# Design review of a minibinder against a PqqD family protein

The target was a PqqD family protein from unclassified Acidobacteriota.

Target sequence: MKVSTLYCRCESIETAPLQDETILFDPERKKFCVLNRTASFIWNQLAIPTTVESLAAKVCESFSGVCMESALSDADHTIQEMLTLNFVGSQPD

Starting binder sequence: MEEEELSEEELRRRLLEAALELLDRVEAQAEEQGSASILRAVRDYRDMLRRGRLKVRVVGASSSPDGYFYYVVFYVEEA

The predicted pose of the binder on its target:
């Protein structure tokens, strides 16, 4: 098993539910985001330090018809976008 | 005369309308939750959208047969 990067949502990001979606707001950078149901699932898992592999496994468990390869790709892309937006941080090696 | 073709101006107008509708939904939820910071942000963003100062970005990734991941980002971008 390989040591993988841990990702966690930034504490400064405010959240609020929007039906089955999630509102995120970064008051420092004044960025607003609305996550759909599936992106909200990823965001909720990031409340604790989590690897992409763990996220993908949880996606496979929670969404039918999703294979691990697709779940890894989707989770990785979502995390990379959230990193770029400063909604998620990585824990250093 | 040619109503079938969408101009760049019409596409921008439709995107603006969709963004404003989304912000109305966000405002209603923030009022119910009592989130003063989100309410202020929504009101500022609506004003910036109407002035043409705010860009809306839609980001999505979907490779799964039964679902997809995406989110909408509001931010100010200088010309």

All structures were computed, so every effect on binding described here is a prediction rather than a measurement.

Variant 1. Tyr70Gly and Tyr71Phe changed neighbors on the binder's second strand. Neither tyrosine had assignable contacts, because the starting design, the first reference, had no reliable pose on the target. The variant performed about equally in silico and was not kept. Removing one ring and the other's hydroxyl left the pose unresolved.

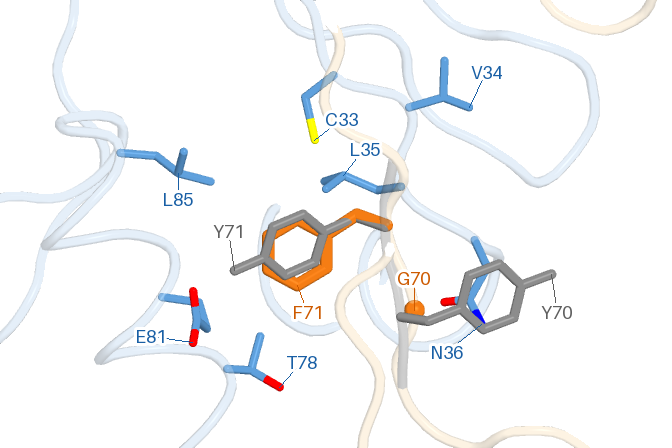
Tyr70Gly and Tyr71Phe near target Leu35, Asn36 and Glu81, with old side chains gray, new ones orange and target residues blue. Here and below, any dashes link polar atoms that lie close in one sampled model; some don't hold up in repeat predictions, and the text doesn't count them.

Variant 2. Tyr68Leu replaced an aromatic residue in a binder loop, its partners unknown, with a smaller aliphatic one. The computed result was level with the reference, which stayed. The pose remained too uncertain to interpret.

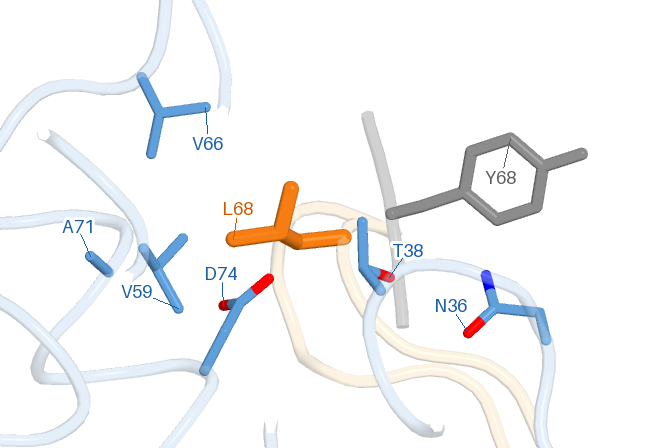
Tyr68Leu near target Asn36, Thr38 and Val66.

Variant 3. Val26Ala shortened a side chain in the binder's first helix, and Ala79Val enlarged its last residue. Neither had known contacts. The pair underperformed in silico and was dropped. With no dependable pose for either design, contacts offered no explanation.

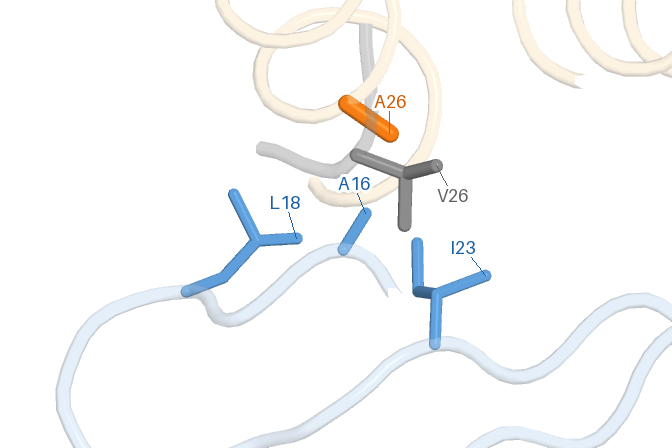
Val26Ala near target Ala16, Leu18 and Ile23, with the old binder laid onto the new pose.

Variant 4. Gln33Thr, Ser35His and Tyr75Gln altered the binder's first helix, the following loop and the second strand, all at positions without established partners. This variant outperformed the reference in silico and replaced it. A defined pose emerged, with His35 against target Glu14, Gln75 against target Lys31 and Thr33 making no consistent contact. The two contacting residues may have helped settle the binder, but no mutation was tested alone.

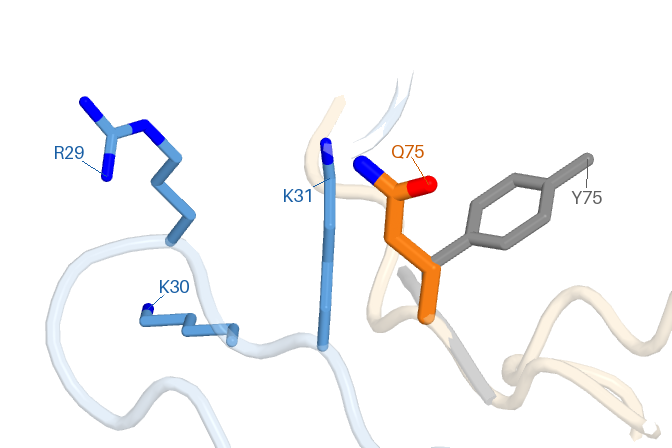
Tyr75Gln beside target Arg29, Lys30 and Lys31.

Variant 5. Ser64Lys lengthened a binder loop residue that had only grazed target Val66. Performance in silico was essentially unchanged, and serine stayed. The lysine hydrogen-bonded to the backbone of target Gly65, and binder Val73 gained packing on target Cys33. A bond from so flexible a side chain may have been worth little.

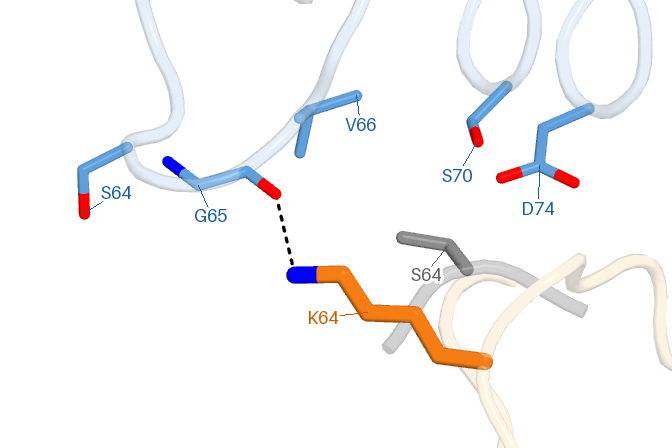
Ser64Lys near target Gly65 and Val66.

Variant 6. Tyr70Met and Gln75Val changed the binder's second strand. Tyr70 had lain against target Asn36 and formed backbone hydrogen bonds with it, while Gln75 had rested on target Lys31. The variant underperformed in silico and was discarded. Met70 only brushed target Asn36 and Ala39, and Val75 scarcely reached target Phe32 and Leu85. Looser strand pairing probably outweighed the contacts gained elsewhere.

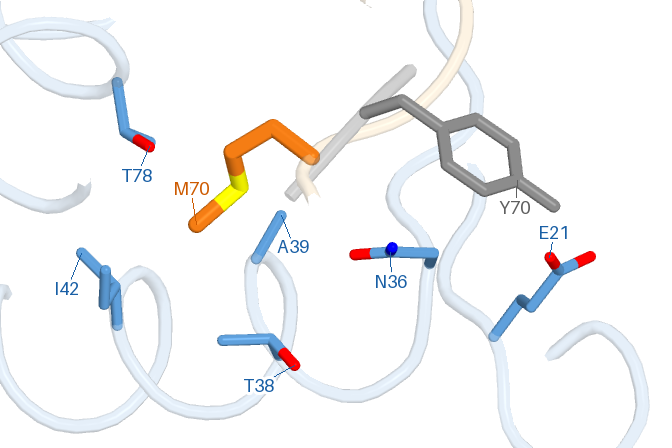
Tyr70Met near target Asn36 and Ala39.

Variant 7. The binder mutations were Arg25Lys and Ser62Leu. Arg25 had packed against target Leu18 and formed a salt bridge with target Glu21, whereas Ser62 had hardly met target Asp74. In silico the pair underperformed, so the reference stood. Lys25 made only glancing contact with arginine's partners, and Leu62 remained marginal. Binder Phe69 also lost target Val59, and binder Tyr70 lost a bond to target Asn36. Lysine kept the charge but perhaps lacked the reach, although the leucine could have contributed.

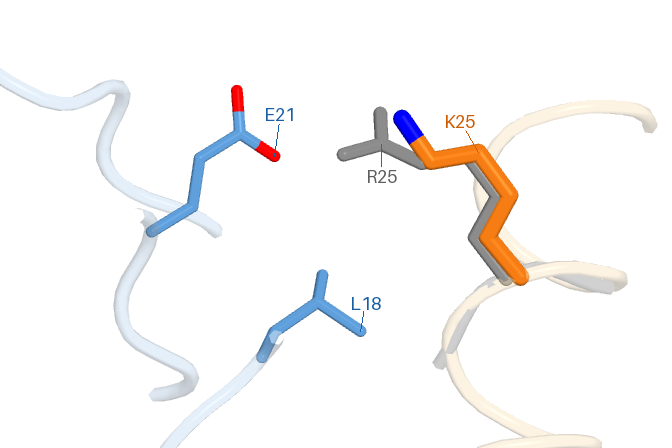
Arg25Lys beside target Leu18 and Glu21.

Variant 8. Asp66Ser changed a binder loop residue that had skimmed target Ser64, and Val76Phe enlarged a strand residue lying on target Lys30. Together they outperformed the reference by a wide margin in silico, and both were carried forward. Ser66 hydrogen-bonded to target Asp74 through its backbone and side chain. Phe76 paired backbones with target Lys30 and packed against it and target Phe32. Binder Ile38 and Tyr45 gained packing on target Phe32 and Phe25, respectively. Removing a negative charge near an acidic residue and covering an aromatic patch were both plausible causes.

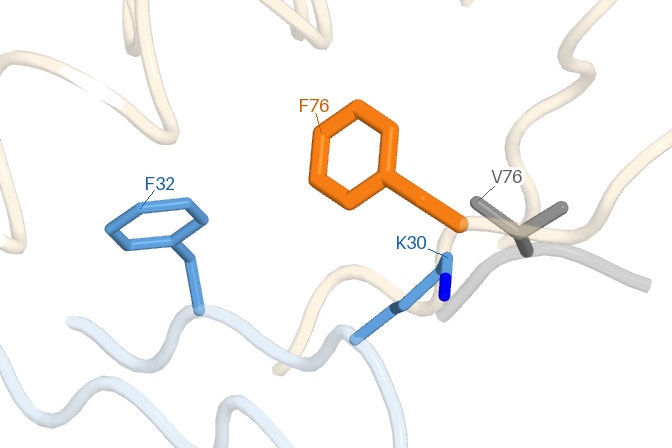
Val76Phe beside target Lys30 and Phe32.

Variant 9. Leu22Ala and Leu23Lys changed the binder's first helix, where Leu22 had lightly touched target Ile23, Phe32 and Val34, and Leu23 had leaned on target Phe32. The variant underperformed severely in silico and was rejected. It no longer had a reliable pose. Shrinking one leucine and charging the other probably disrupted hydrophobic packing at the interface or within the binder.

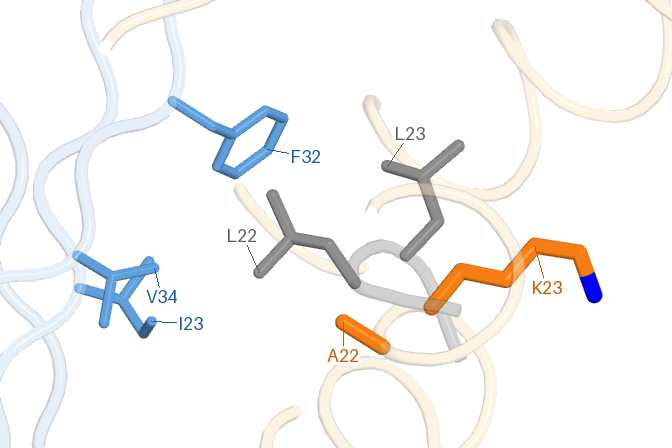
Leu22Ala and Leu23Lys near target Ile23, Phe32 and Val34, with the variant laid onto the earlier pose.

Variant 10. Leu22Ile came with Val72Ser. Binder Leu22 had those same light contacts, and binder Val72 had paired backbones with target Val34. The combination underperformed in silico and was set aside. Ser72 kept the backbone bond and Ile22 packed against target Val34, but binder Ile38 and Ser62 lost packing on target Phe32 and Glu81, respectively. Serine favors strands less than valine does, which may have contributed.

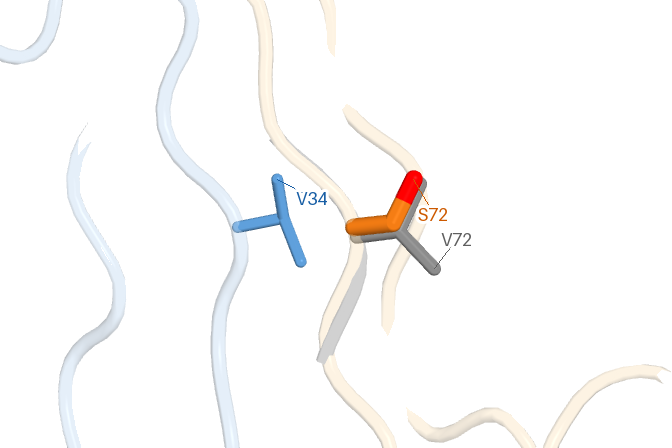
Val72Ser opposite target Val34.

Variant 11. Tyr45Gly removed a side chain from the binder's second helix that had covered target Phe25, Lys30 and Phe32. This single mutation greatly underperformed in silico and was not kept. No trustworthy pose remained. The ring likely anchored the helix on the aromatic patch, though glycine could also have destabilized the helix itself.

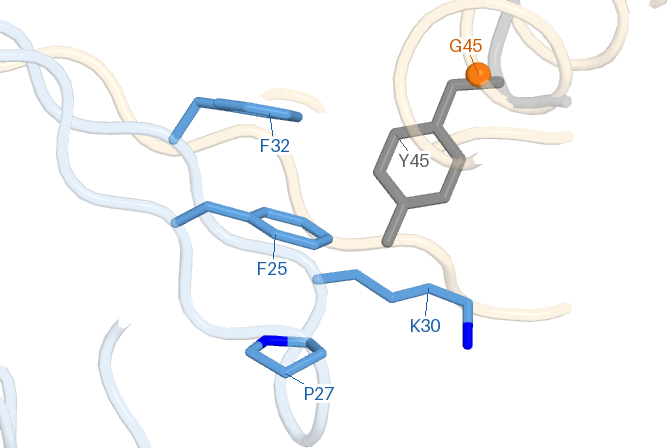
Tyr45Gly near target Phe25, Lys30 and Phe32, with the variant laid onto the earlier pose.

Variant 12. Gln29Phe, Tyr45Asp and Tyr71Gln were combined in the binder. Gln29 had touched target Pro17 and Leu18, and Tyr45 the aromatic patch. Tyr71 had sat among target Cys33, Leu35, Glu81 and Leu85, hydrogen-bonding to the glutamate. The variant underperformed heavily in silico and was dropped. Phe29 added target Ala16, but Asp45 had only a salt bridge to target Lys30, and Gln71 retained only target Leu35. Binder Ile38 also left the aromatic patch. The new contacts apparently could not replace the packing of two rings.

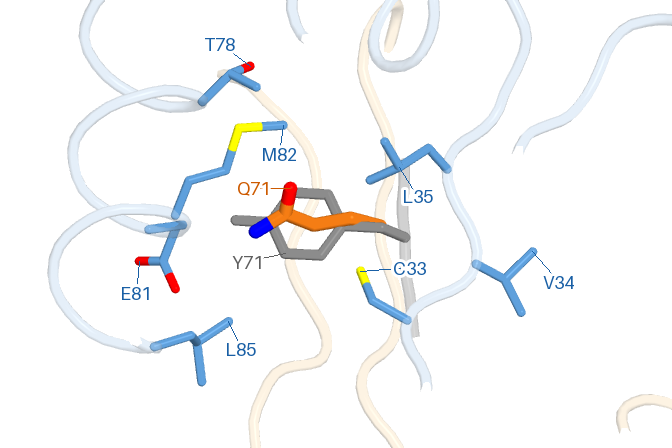
Tyr71Gln among target Cys33, Leu35, Glu81 and Leu85.

Variant 13. Leu54Phe placed a ring on the binder's first strand, where leucine had made no persistent target contact. It roughly matched the reference in silico and was not adopted. Phe54 reached target Lys30 while binder Ser62 lost packing on target Glu81, possibly an even trade.

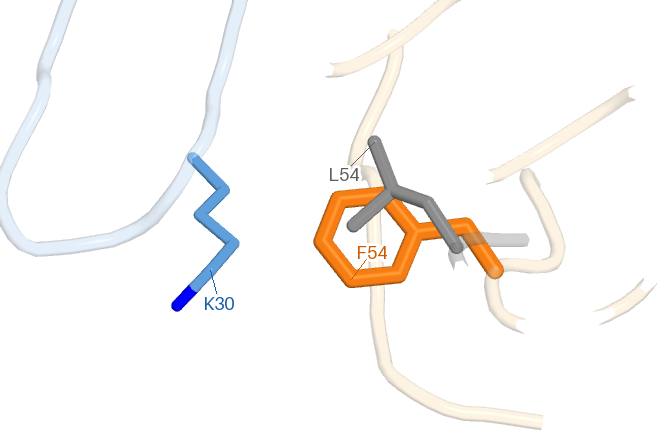
Leu54Phe beside target Lys30.

Variant 14. Ser62Thr added a methyl group to a binder residue that had hydrogen-bonded to target His77 and rested against target Glu81. It made no appreciable difference in silico, so serine remained. Threonine kept the bond without the packing, suggesting that either small hydroxyl-bearing residue would serve.

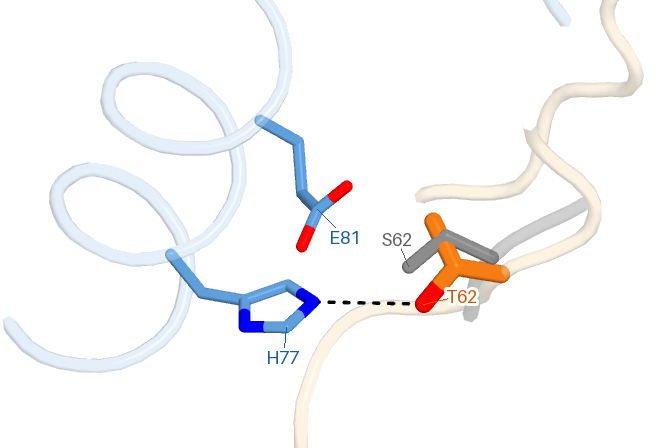
Ser62Thr near target His77 and Glu81.

Variant 15. Ser62Pro and Phe69Asp replaced that same binder serine and a loop residue nestled among target Thr38, Ala39, Ile42, Val59 and Asp74. In silico the variant underperformed by a large margin, and it was rejected. The pose shifted, with Pro62 against target His77 and Asp69 only grazing target Thr38. Binder Ile38 and Tyr45 lost packing at the aromatic patch. A carboxylate probably suited the largely nonpolar site beside target Asp74 poorly, but proline may also have distorted the first strand.

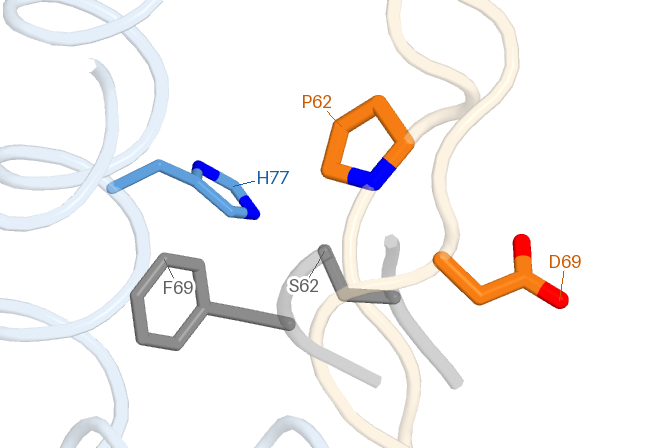
Phe69Asp and Ser62Pro with target His77, the old binder laid onto the new pose.

Variant 16. Tyr71Phe removed the hydroxyl from the binder ring that had bonded to target Glu81 and packed against it and target Cys33, Leu35 and Leu85. The mutation outperformed the reference in silico and was carried forward. Phe71 kept that packing and added target Met82, although the hydrogen bond disappeared, as did the one between binder Ser62 and target His77. This mostly hydrophobic pocket seemed to prefer a nonpolar ring. In variant 1, Tyr70Gly or the unsettled pose may have masked the benefit.

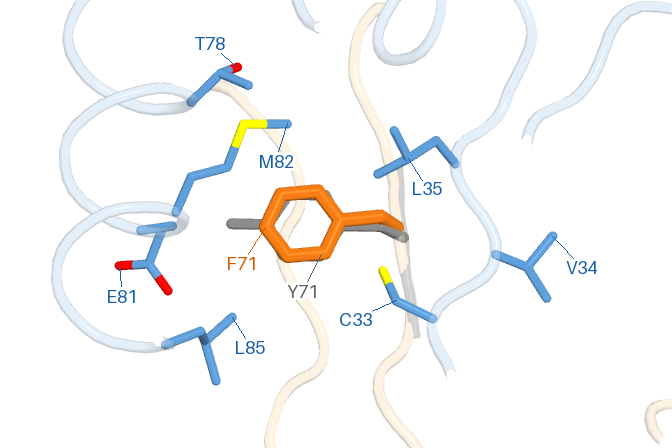
Tyr71Phe among target Leu35, Glu81, Met82 and Leu85.

Variant 17. Gln29Trp and Tyr45Glu changed both binder helices. Gln29 had lain on target Pro17 and Leu18, and Tyr45 on target Phe25, Lys30 and Phe32. The pair underperformed sharply in silico and was discarded. Trp29 added target Ala16, Glu45 kept only target Phe32, and binder Ser37 lost its bond to target Glu14. Losing the tyrosine was the likelier cause, given variant 11, though a cost from tryptophan could not be excluded.

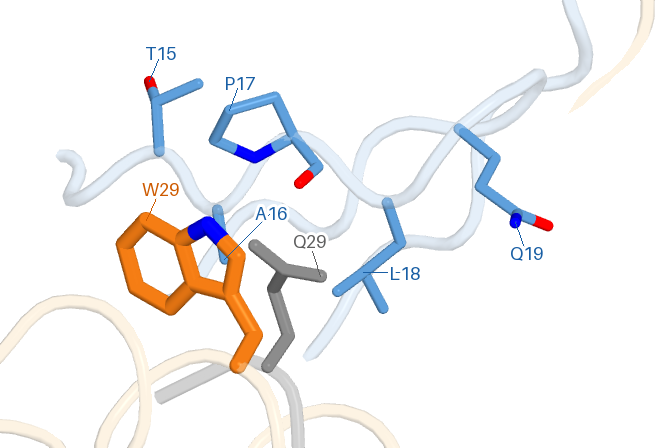
Gln29Trp beside target Ala16, Pro17 and Leu18.

Variant 18. Phe74Gln put a polar side chain on a binder strand residue that had paired backbones with target Phe32. It strongly underperformed in silico, and phenylalanine stayed. The backbone bond survived, and the only loss was binder Leu22's packing on target Val34, which hardly explained so large an effect. The ring may have supported the binder's own core.

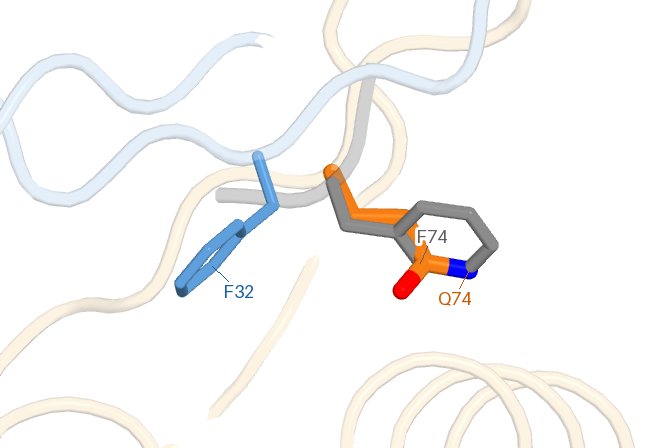
Phe74Gln opposite target Phe32.

Variant 19. Gly60Arg and Tyr68Leu changed the binder's first strand and the loop after it. Gly60 had no stable target contact, while Tyr68 had touched target Val66 and bonded through its backbone to target Asn36 and Thr38. The variant outperformed the reference in silico, and both mutations were kept. Arg60 formed a salt bridge with target Glu81 and packed against it and target Leu85. Leu68 retained the backbone bonds and rested on target Thr38, and binder Ser62 gained a bond to target Glu81. Pairing that glutamate's charge plausibly helped, but neither mutation was isolated in this background.

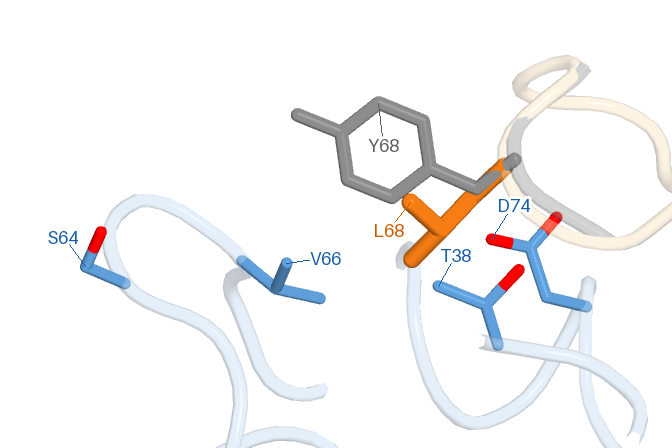
Tyr68Leu near target Thr38 and Val66.

Variant 19 was the best design overall and far outperformed the start in silico, with a confidently predicted interface. It carried Gln33Thr, Ser35His, Gly60Arg, Asp66Ser, Tyr68Leu, Tyr71Phe, Tyr75Gln and Val76Phe.

Final binder sequence: MEEEELSEEELRRRLLEAALELLDRVEAQAEETGHASILRAVRDYRDMLRRGRLKVRVVRASSSPSGLFYFVVFQFEEA

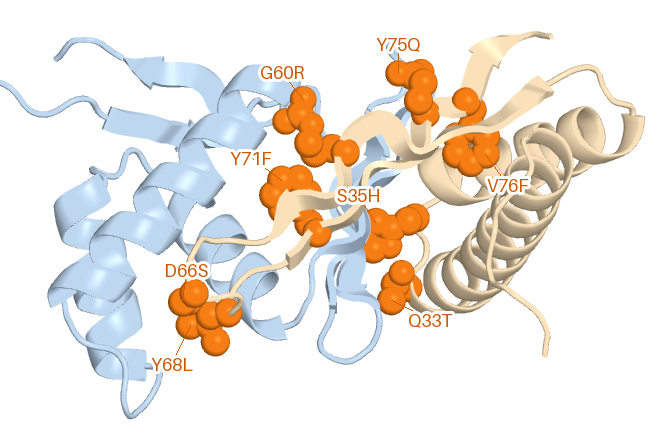
The final complex, with the target pale blue, the binder pale orange and side chains that differ from the start as orange spheres.

The predictions favored a binder strand whose residues 70, 72, 74 and 76 paired backbones with target Asn36, Val34, Phe32 and Lys30, flanked by aromatic packing. Binder Tyr45 and Phe76 covered the patch around target Phe32, binder Phe69 sat by target Ile42 and Val59, and binder Phe71 filled the pocket lined by target Leu35, Met82 and Leu85. Single mutations supported the rings at binder positions 45, 71 and 74 most directly. The case for Phe69, Phe76 and the leucines at 22 and 23 rested on combined changes.

Around that center, the models favored polar partners for the target's acidic residues: binder arginines at 25 and 60 for target Glu21 and Glu81, and a small neutral hydrogen-bond donor at 66 for target Asp74, again on evidence from combined changes. They disfavored variants that traded the central hydrophobic side chains for small, polar or charged ones, even when a backbone bond survived or a new salt bridge formed.